# Design review: a nanobody against ClpS

The target is the ATP-dependent Clp protease adaptor ClpS from a Flavobacteriales bacterium.

Target sequence: MFVSDIKQNTKVKTKTKSTQDISARIILFNDEWHTFEEVIDQIILATGYRTAKAQAKTWEVHTKGKSTIYSGDLHKCLNISCILEKIGLSTEVQY

Starting nanobody, numbered sequentially along the chain: QVQLQESGGGLVQAGDSLRLSCAASGRTSSIYGMGWFRQAPGKEREFVAGISLSDGKAHYADFVKGRFTISRDNVKNTVYLQMNSLKPEDTAVYYCAAMDSDLDDSDDDEGFYWGQGTQVTVSS

Folding the sequences together gives this model.
Amino acid sequence: MFVSDIKQNTKVKTKTKSTQDISARIILFNDEWHTFEEVIDQIILATGYRTAKAQAKTWEVHTKGKSTIYSGDLHKCLNISCILEKIGLSTEVQY
Amino acid sequence: QVQLQESGGGLVQAGDSLRLSCAASGRTSSIYGMGWFRQAPGKEREFVAGISLSDGKAHYADFVKGRFTISRDNVKNTVYLQMNSLKPEDTAVYYCAAMDSDLDDSDDDEGFYWGQGTQVTVSS
């Protein structure tokens, strides 16, 4: 008999891929052109985060090379990306 | 599973120096950066300085302006903040922070372990 639970492993067939359940994330990448403060200010503008959270994300970008700025609604991720990229920061939206 | 222990805070006069230390213990193998934030009364916590544990590259908030220097001891998983030319506006609780790769992907609000803080008070 074949593996009977292949379809249960395909819980991927659940509506995980539906647009209603898409979890997206917006990633900011490091560069050498922007100051620490410019990045912090732009993150605050894009997200409304408190200063300490934006500073933590900026430091993570500079140390790790990237940081996930926000995870959640795709439209919000795209809006954050748009705002970050207005000053030439490099971003990626993943879903 | 990482504990951060700060030391070196105290009461000093404007123009004085202090050296803060932060030692990491526990499961430190996934820590790749350590640094300092501070929180003054009535203000939000703010970044002061950070250092990469892999290559030693340091980053400083603009208000530091060369007055503070962060350094590390790779053997001890310890970082130091040398604070020179202290001003009354430097009065705050100083918190050690450690970046941990185990926390990165699962918690956007926390990528850090935090210490309990050490008080620095600079009188005029």

All effects on binding described here, like the structures behind them, are computed predictions rather than laboratory measurements.

## D105S

Swapping Asp105 in the binder's CDR3 for serine leaves predicted affinity about the same. The aspartate only grazes target Arg25 and Lys64, whereas the serine hydrogen-bonds to target Lys57 and the backbone of target Thr68. Meanwhile, binder Asp104 loses its salt bridge to target Lys64, so the gains and the loss may cancel. The starting design remains the parent.

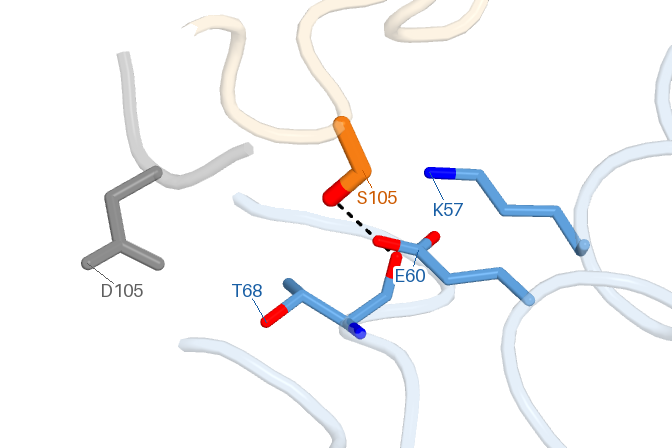
D105S beside target Lys57, Glu60 and Thr68 (blue), with the old side chain gray, the new one orange and the old binder laid onto the new pose. Dashes in these pictures mark polar contacts in a single prediction; a bond that most other predictions lack is treated as absent in the text.

## M99A

With alanine in place of CDR3 Met99, predicted affinity decreases sharply. The methionine lies against target Trp59, Glu60 and Thr63 on a helix, and the mutant has no reliable modelled pose. A methyl group is probably too short to cover that surface. The parent keeps Met99.

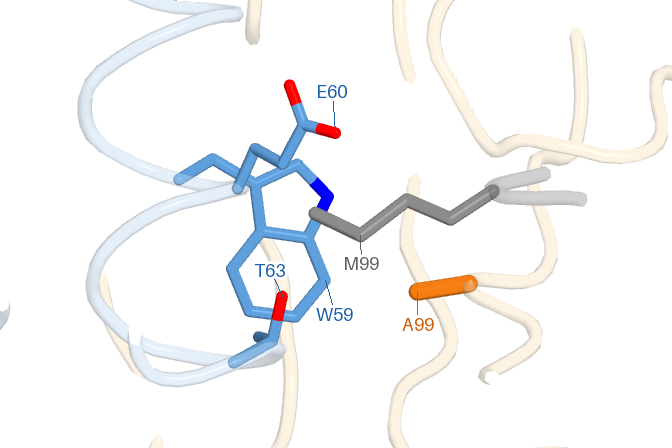
M99A with target Trp59, Glu60 and Thr63.

## M34K/F112V

This mutant combines M34K in CDR1 with F112V in CDR3 and ranks far lower. In the parent, Met34 just brushes target Trp59, while Phe112 rests on target Ala56 and Trp59. The mutant cannot be placed with confidence. Valine may remove useful aromatic packing, and lysine puts a charge at a position that usually faces a nanobody's core. Either could be responsible, and neither is kept.

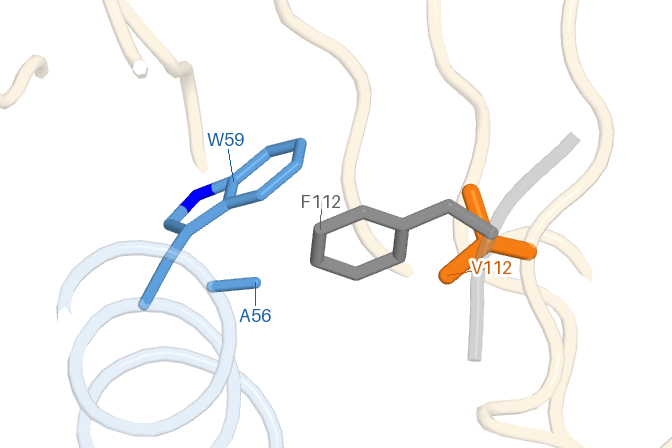
F112V with target Ala56 and Trp59.

## G35S

Serine at the binder's CDR1 Gly35 is expected to reduce affinity greatly. The glycine makes only slight contact with target Trp59, and with serine no convincing complex emerges. The lack of a side chain may be what leaves room for the target's indole ring. The swap is dropped.

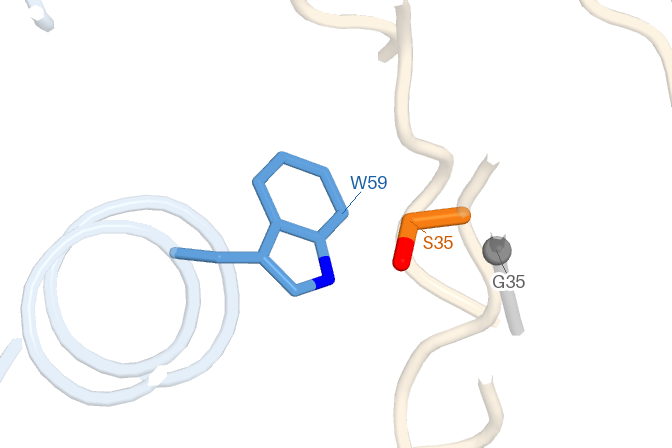
G35S with target Trp59.

## M99Y

The predicted effect of tyrosine at binder Met99 is strongly negative. Packing against target Trp59, Glu60 and Thr63 gives way to an uncertain pose. Since alanine also fares badly, the position seems to depend on shape: flexible methionine may fill a space that alanine leaves empty and a rigid ring cannot fit. The parent is unchanged.

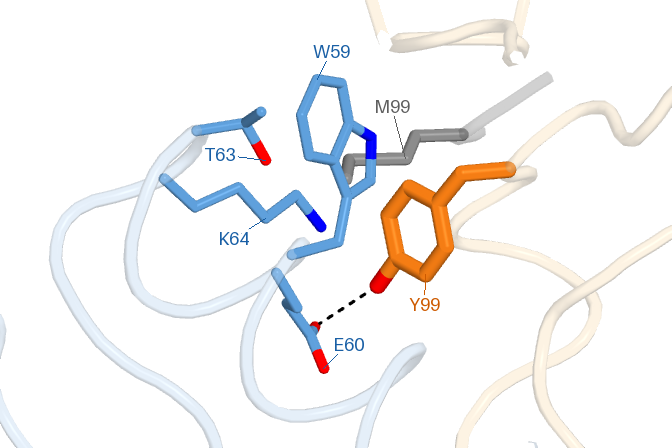
M99Y with target Trp59, Glu60, Thr63 and Lys64.

## M99I/F112W

When CDR3 takes both M99I and F112W, the modelled interaction gets weaker. Ile99 still meets target Trp59 and Glu60 but trades Thr63 for Lys64. Trp112 keeps target Trp59, leaves Ala56, and both packs against and hydrogen-bonds to Glu60.

The whole binder shifts. Its Phe47 gains target Ala56, its His59 reaches target Trp59, and its Asp62 takes over from Phe47 in making a backbone hydrogen bond to target Gln55. However, binder Phe37 loses target Trp59 and binder Phe47 loses target Phe36. This lost aromatic packing in the framework may outweigh the gains, though the swaps cannot be judged separately. Both are discarded.

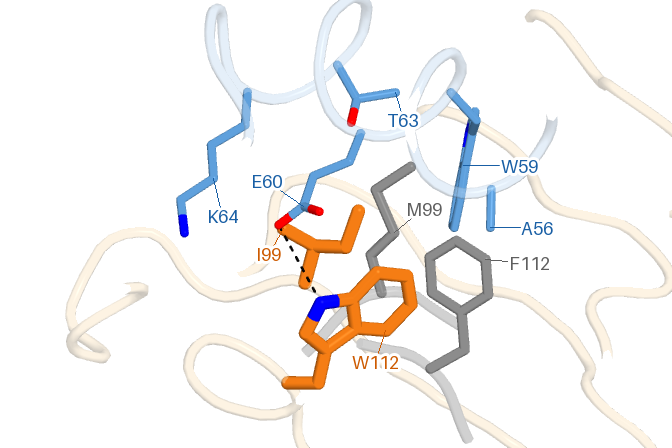
M99I/F112W with target Ala56, Trp59, Glu60, Thr63 and Lys64.

## G35Y

Tyrosine at binder Gly35 ranks far lower than the parent. No trustworthy pose remains, plausibly because the large ring claims the space beside the glycine that target Trp59 occupies. Glycine stays.

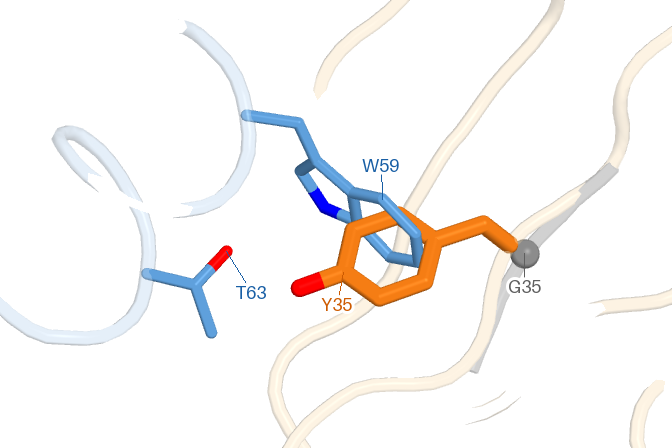
G35Y laid onto the parent's pose, with target Trp59 and Thr63.

## G35D

Predicted affinity decreases steeply with aspartate at binder Gly35, and the complex is again poorly defined. Small polar, aromatic and acidic replacements all share this outcome, which suggests a shortage of room next to target Trp59 more than a problem with any one chemistry. This swap is also dropped.

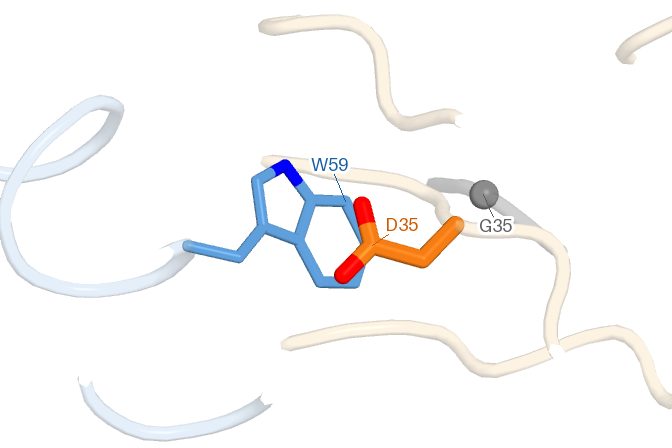
G35D laid onto the parent's pose, with target Trp59.

## Y32V/E110P

Together, Y32V in CDR1 and E110P in CDR3 are expected to enhance affinity. Tyr32 lies against target Thr63 and Lys64, and the smaller valine retains only Thr63. Glu110 has no consistent partner, while proline lightly touches target Ala56 and Glu60.

Elsewhere in CDR3, Asp100 gains a backbone hydrogen bond to target Lys64 as Asp104 loses its salt bridge to that residue. Binder Asp105 bonds to the backbone of target Thr68, although it also approaches the like charge of target Glu60. Proline may favor a better-fitting loop shape, but the benefit cannot be assigned to either swap alone. This mutant becomes the parent.

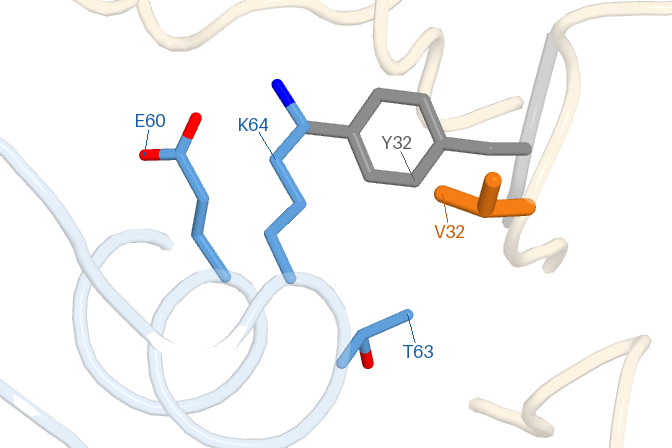
Y32V with target Glu60, Thr63 and Lys64.

## P110L/G111I

The CDR3 pair P110L/G111I ranks about level with the parent. Leu110 sits more firmly on target Ala56 than proline does, but Ile111 gives up glycine's faint contacts with target Glu60 and Lys64. Binder Ser106 also loses a backbone hydrogen bond to target Lys57. The added hydrophobic bulk brings no clear net benefit, so the parent stands.

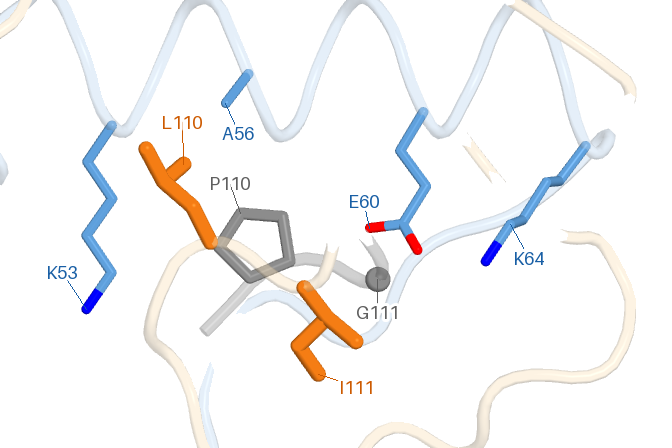
P110L/G111I with target Lys53, Ala56, Glu60 and Lys64.

## G33V/L103R

With G33V in CDR1 and L103R in CDR3, the modelled interaction gets much weaker. The parent's Gly33 skims target Trp59 and Thr63, and its Leu103 skims target Lys64. The mutant finds no dependable pose. Valine could crowd the helix, or arginine could repel the lysine, and this pair cannot distinguish the two. Neither is carried forward.

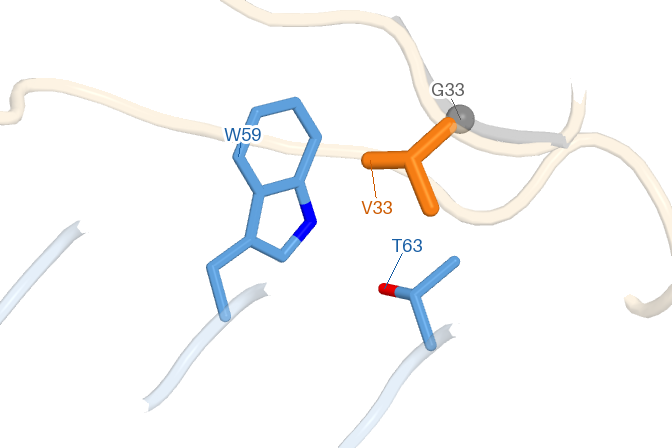
G33V laid onto the parent's pose, with target Trp59 and Thr63.

## S101P

Predicted affinity increases when proline replaces Ser101 in CDR3. A marginal contact with target Lys64 becomes real packing, and the ring may also stiffen the loop. In CDR2, Ile51 gains a backbone hydrogen bond to target Trp59, and Ser52 a hydrogen bond to target Thr63. Binder Phe47 replaces Phe37 against target Ala56, while binder Glu44 loses its packing and salt bridge with target Arg50. The new contacts along the helix appear to be worth more than that charge pair. This mutant is the new parent.

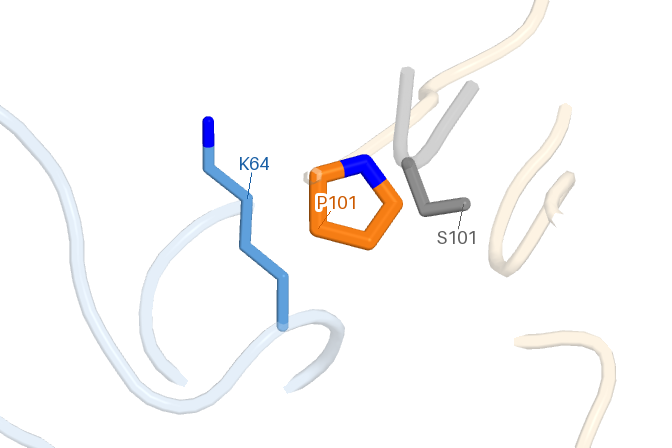
S101P with target Lys64.

## G33Y/P101S

Combining G33Y in CDR1 with the CDR3 reversion P101S has a large negative predicted effect. The parent's Gly33 lies just within reach of target Trp59 and Thr63, and its Pro101 leans on target Lys64, but the mutant's placement is unresolved. The previous parent has a defined pose with Ser101 and differs from this mutant only at position 33. That implicates the tyrosine, probably through crowding. Gly33 and Pro101 stay.

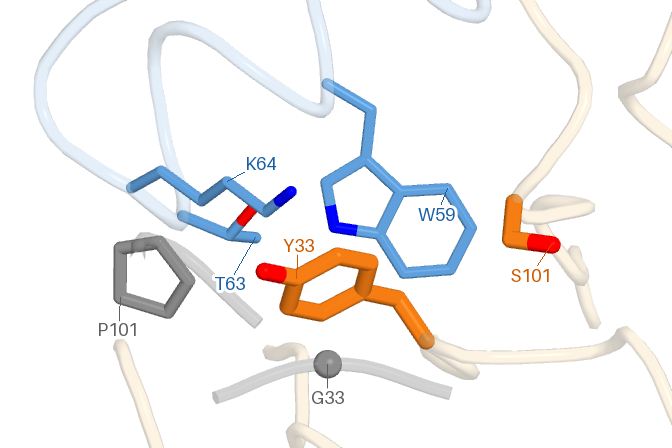
G33Y/P101S with target Trp59, Thr63 and Lys64.

## S52R

Arginine at CDR2 Ser52 is expected to reduce affinity. It still touches target Thr63 but exchanges serine's hydrogen bond to that residue for one to the backbone of target His62. Binder Phe37 regains target Ala56, and binder Glu44 recovers its packing and salt bridge with target Arg50.

CDR2, however, loses the hydrogen bonds from its Ile51 to target Trp59 and from its Asp55 to target His62, along with the packing of its Lys57 on target Phe36. The long side chain may push this loop away from the helix. Serine is retained.

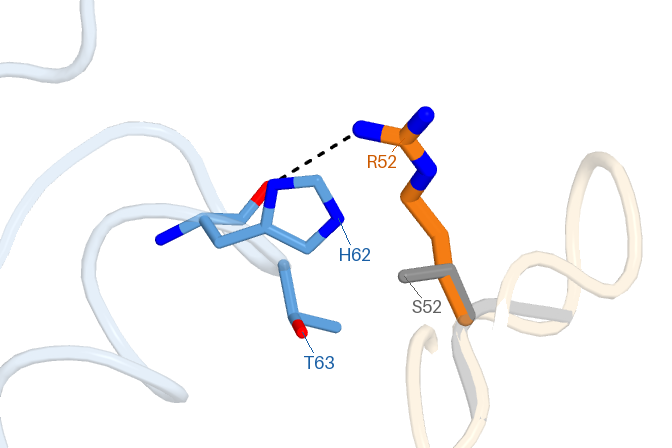
S52R with target His62 and Thr63, the old binder laid onto the new pose.

## H59R

The mutant with arginine at CDR2 His59 ranks lower. Histidine contacts target Phe36, Trp59 and His62, whereas arginine keeps only Phe36. Binder Phe37 regains target Ala56, but binder Ile51 and Ser52 lose their hydrogen bonds to target Trp59 and Thr63, and binder Lys57 leaves target Phe36. A compact ring seems to suit this aromatic cluster better than a long charged chain, and the parent keeps it.

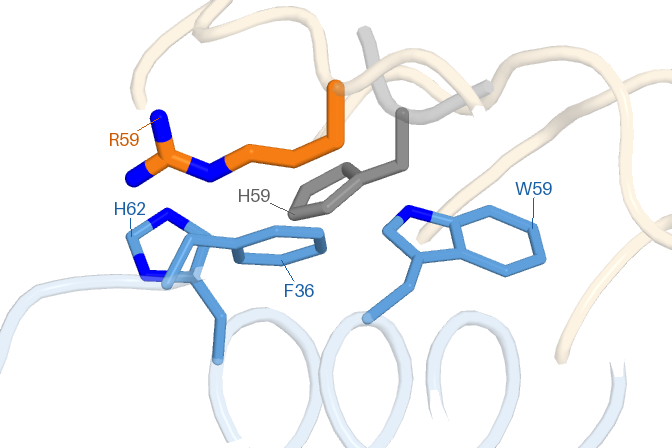
H59R with target Phe36, Trp59 and His62.

## D107P

The modelled interaction gets stronger with proline at CDR3 Asp107. The aspartate hydrogen-bonds to target Tyr49 and touches Tyr70. Proline gives up that bond but lies along the target strand at Thr68, Ile69, Tyr70 and Ser71, and makes a backbone hydrogen bond to target Lys57. Binder Asp105 also picks up a bond to the backbone of target Thr68, and binder Pro110 settles against target Glu60. A nonpolar ring that restrains the loop plausibly fits this strand better than a carboxylate. The swap is kept.

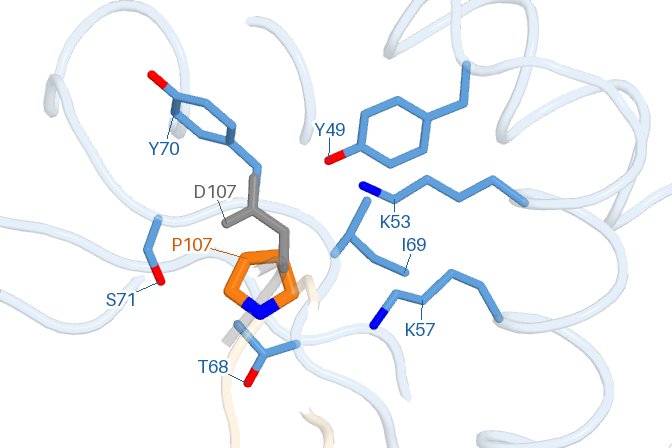
D107P with target Tyr49, Lys53, Lys57 and Thr68 through Ser71.

## Y32V/S101P/D107P/E110P

The best design carries these four swaps. It ranks far higher than the start, and its interface is predicted with confidence.

Final sequence: QVQLQESGGGLVQAGDSLRLSCAASGRTSSIVGMGWFRQAPGKEREFVAGISLSDGKAHYADFVKGRFTISRDNVKNTVYLQMNSLKPEDTAVYYCAAMDPDLDDSPDDPGFYWGQGTQVTVSS

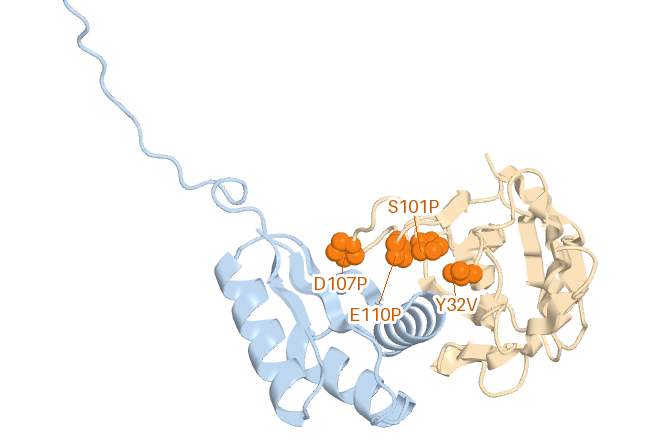
The whole final complex, with the target pale blue, the binder pale orange and the side chains that differ from the start as orange spheres.

## What ClpS wants from a binder

The predictions favor a close fit around target Trp59, supplied by binder Phe37, Phe47, His59, Met99 and Phe112. Position 99 does best with flexible, hydrophobic methionine and position 59 with a compact ring. Phenylalanine is the safer choice at 112, although its replacements appear only in pairs. Binder Gly33 and Gly35 are best left without side chains, despite their faint contacts.

In CDR2, the models prefer small, polar Ser52, with Ile51 and Asp55 hydrogen-bonding to the target helix. In CDR3, they favor proline at 101, near target Lys64, and at 107, against the target strand. Binder Val32 and Pro110 are supported only as a pair.

The predictions argue against arginine at binder positions 52 and 59, alanine or tyrosine at 99, and added bulk at either CDR1 glycine. Individual salt bridges appear negotiable, since those of binder Glu44 and Asp104 disappear in mutants that rank higher. Shape fit along the target's helix and strand is the better guide to predicted affinity.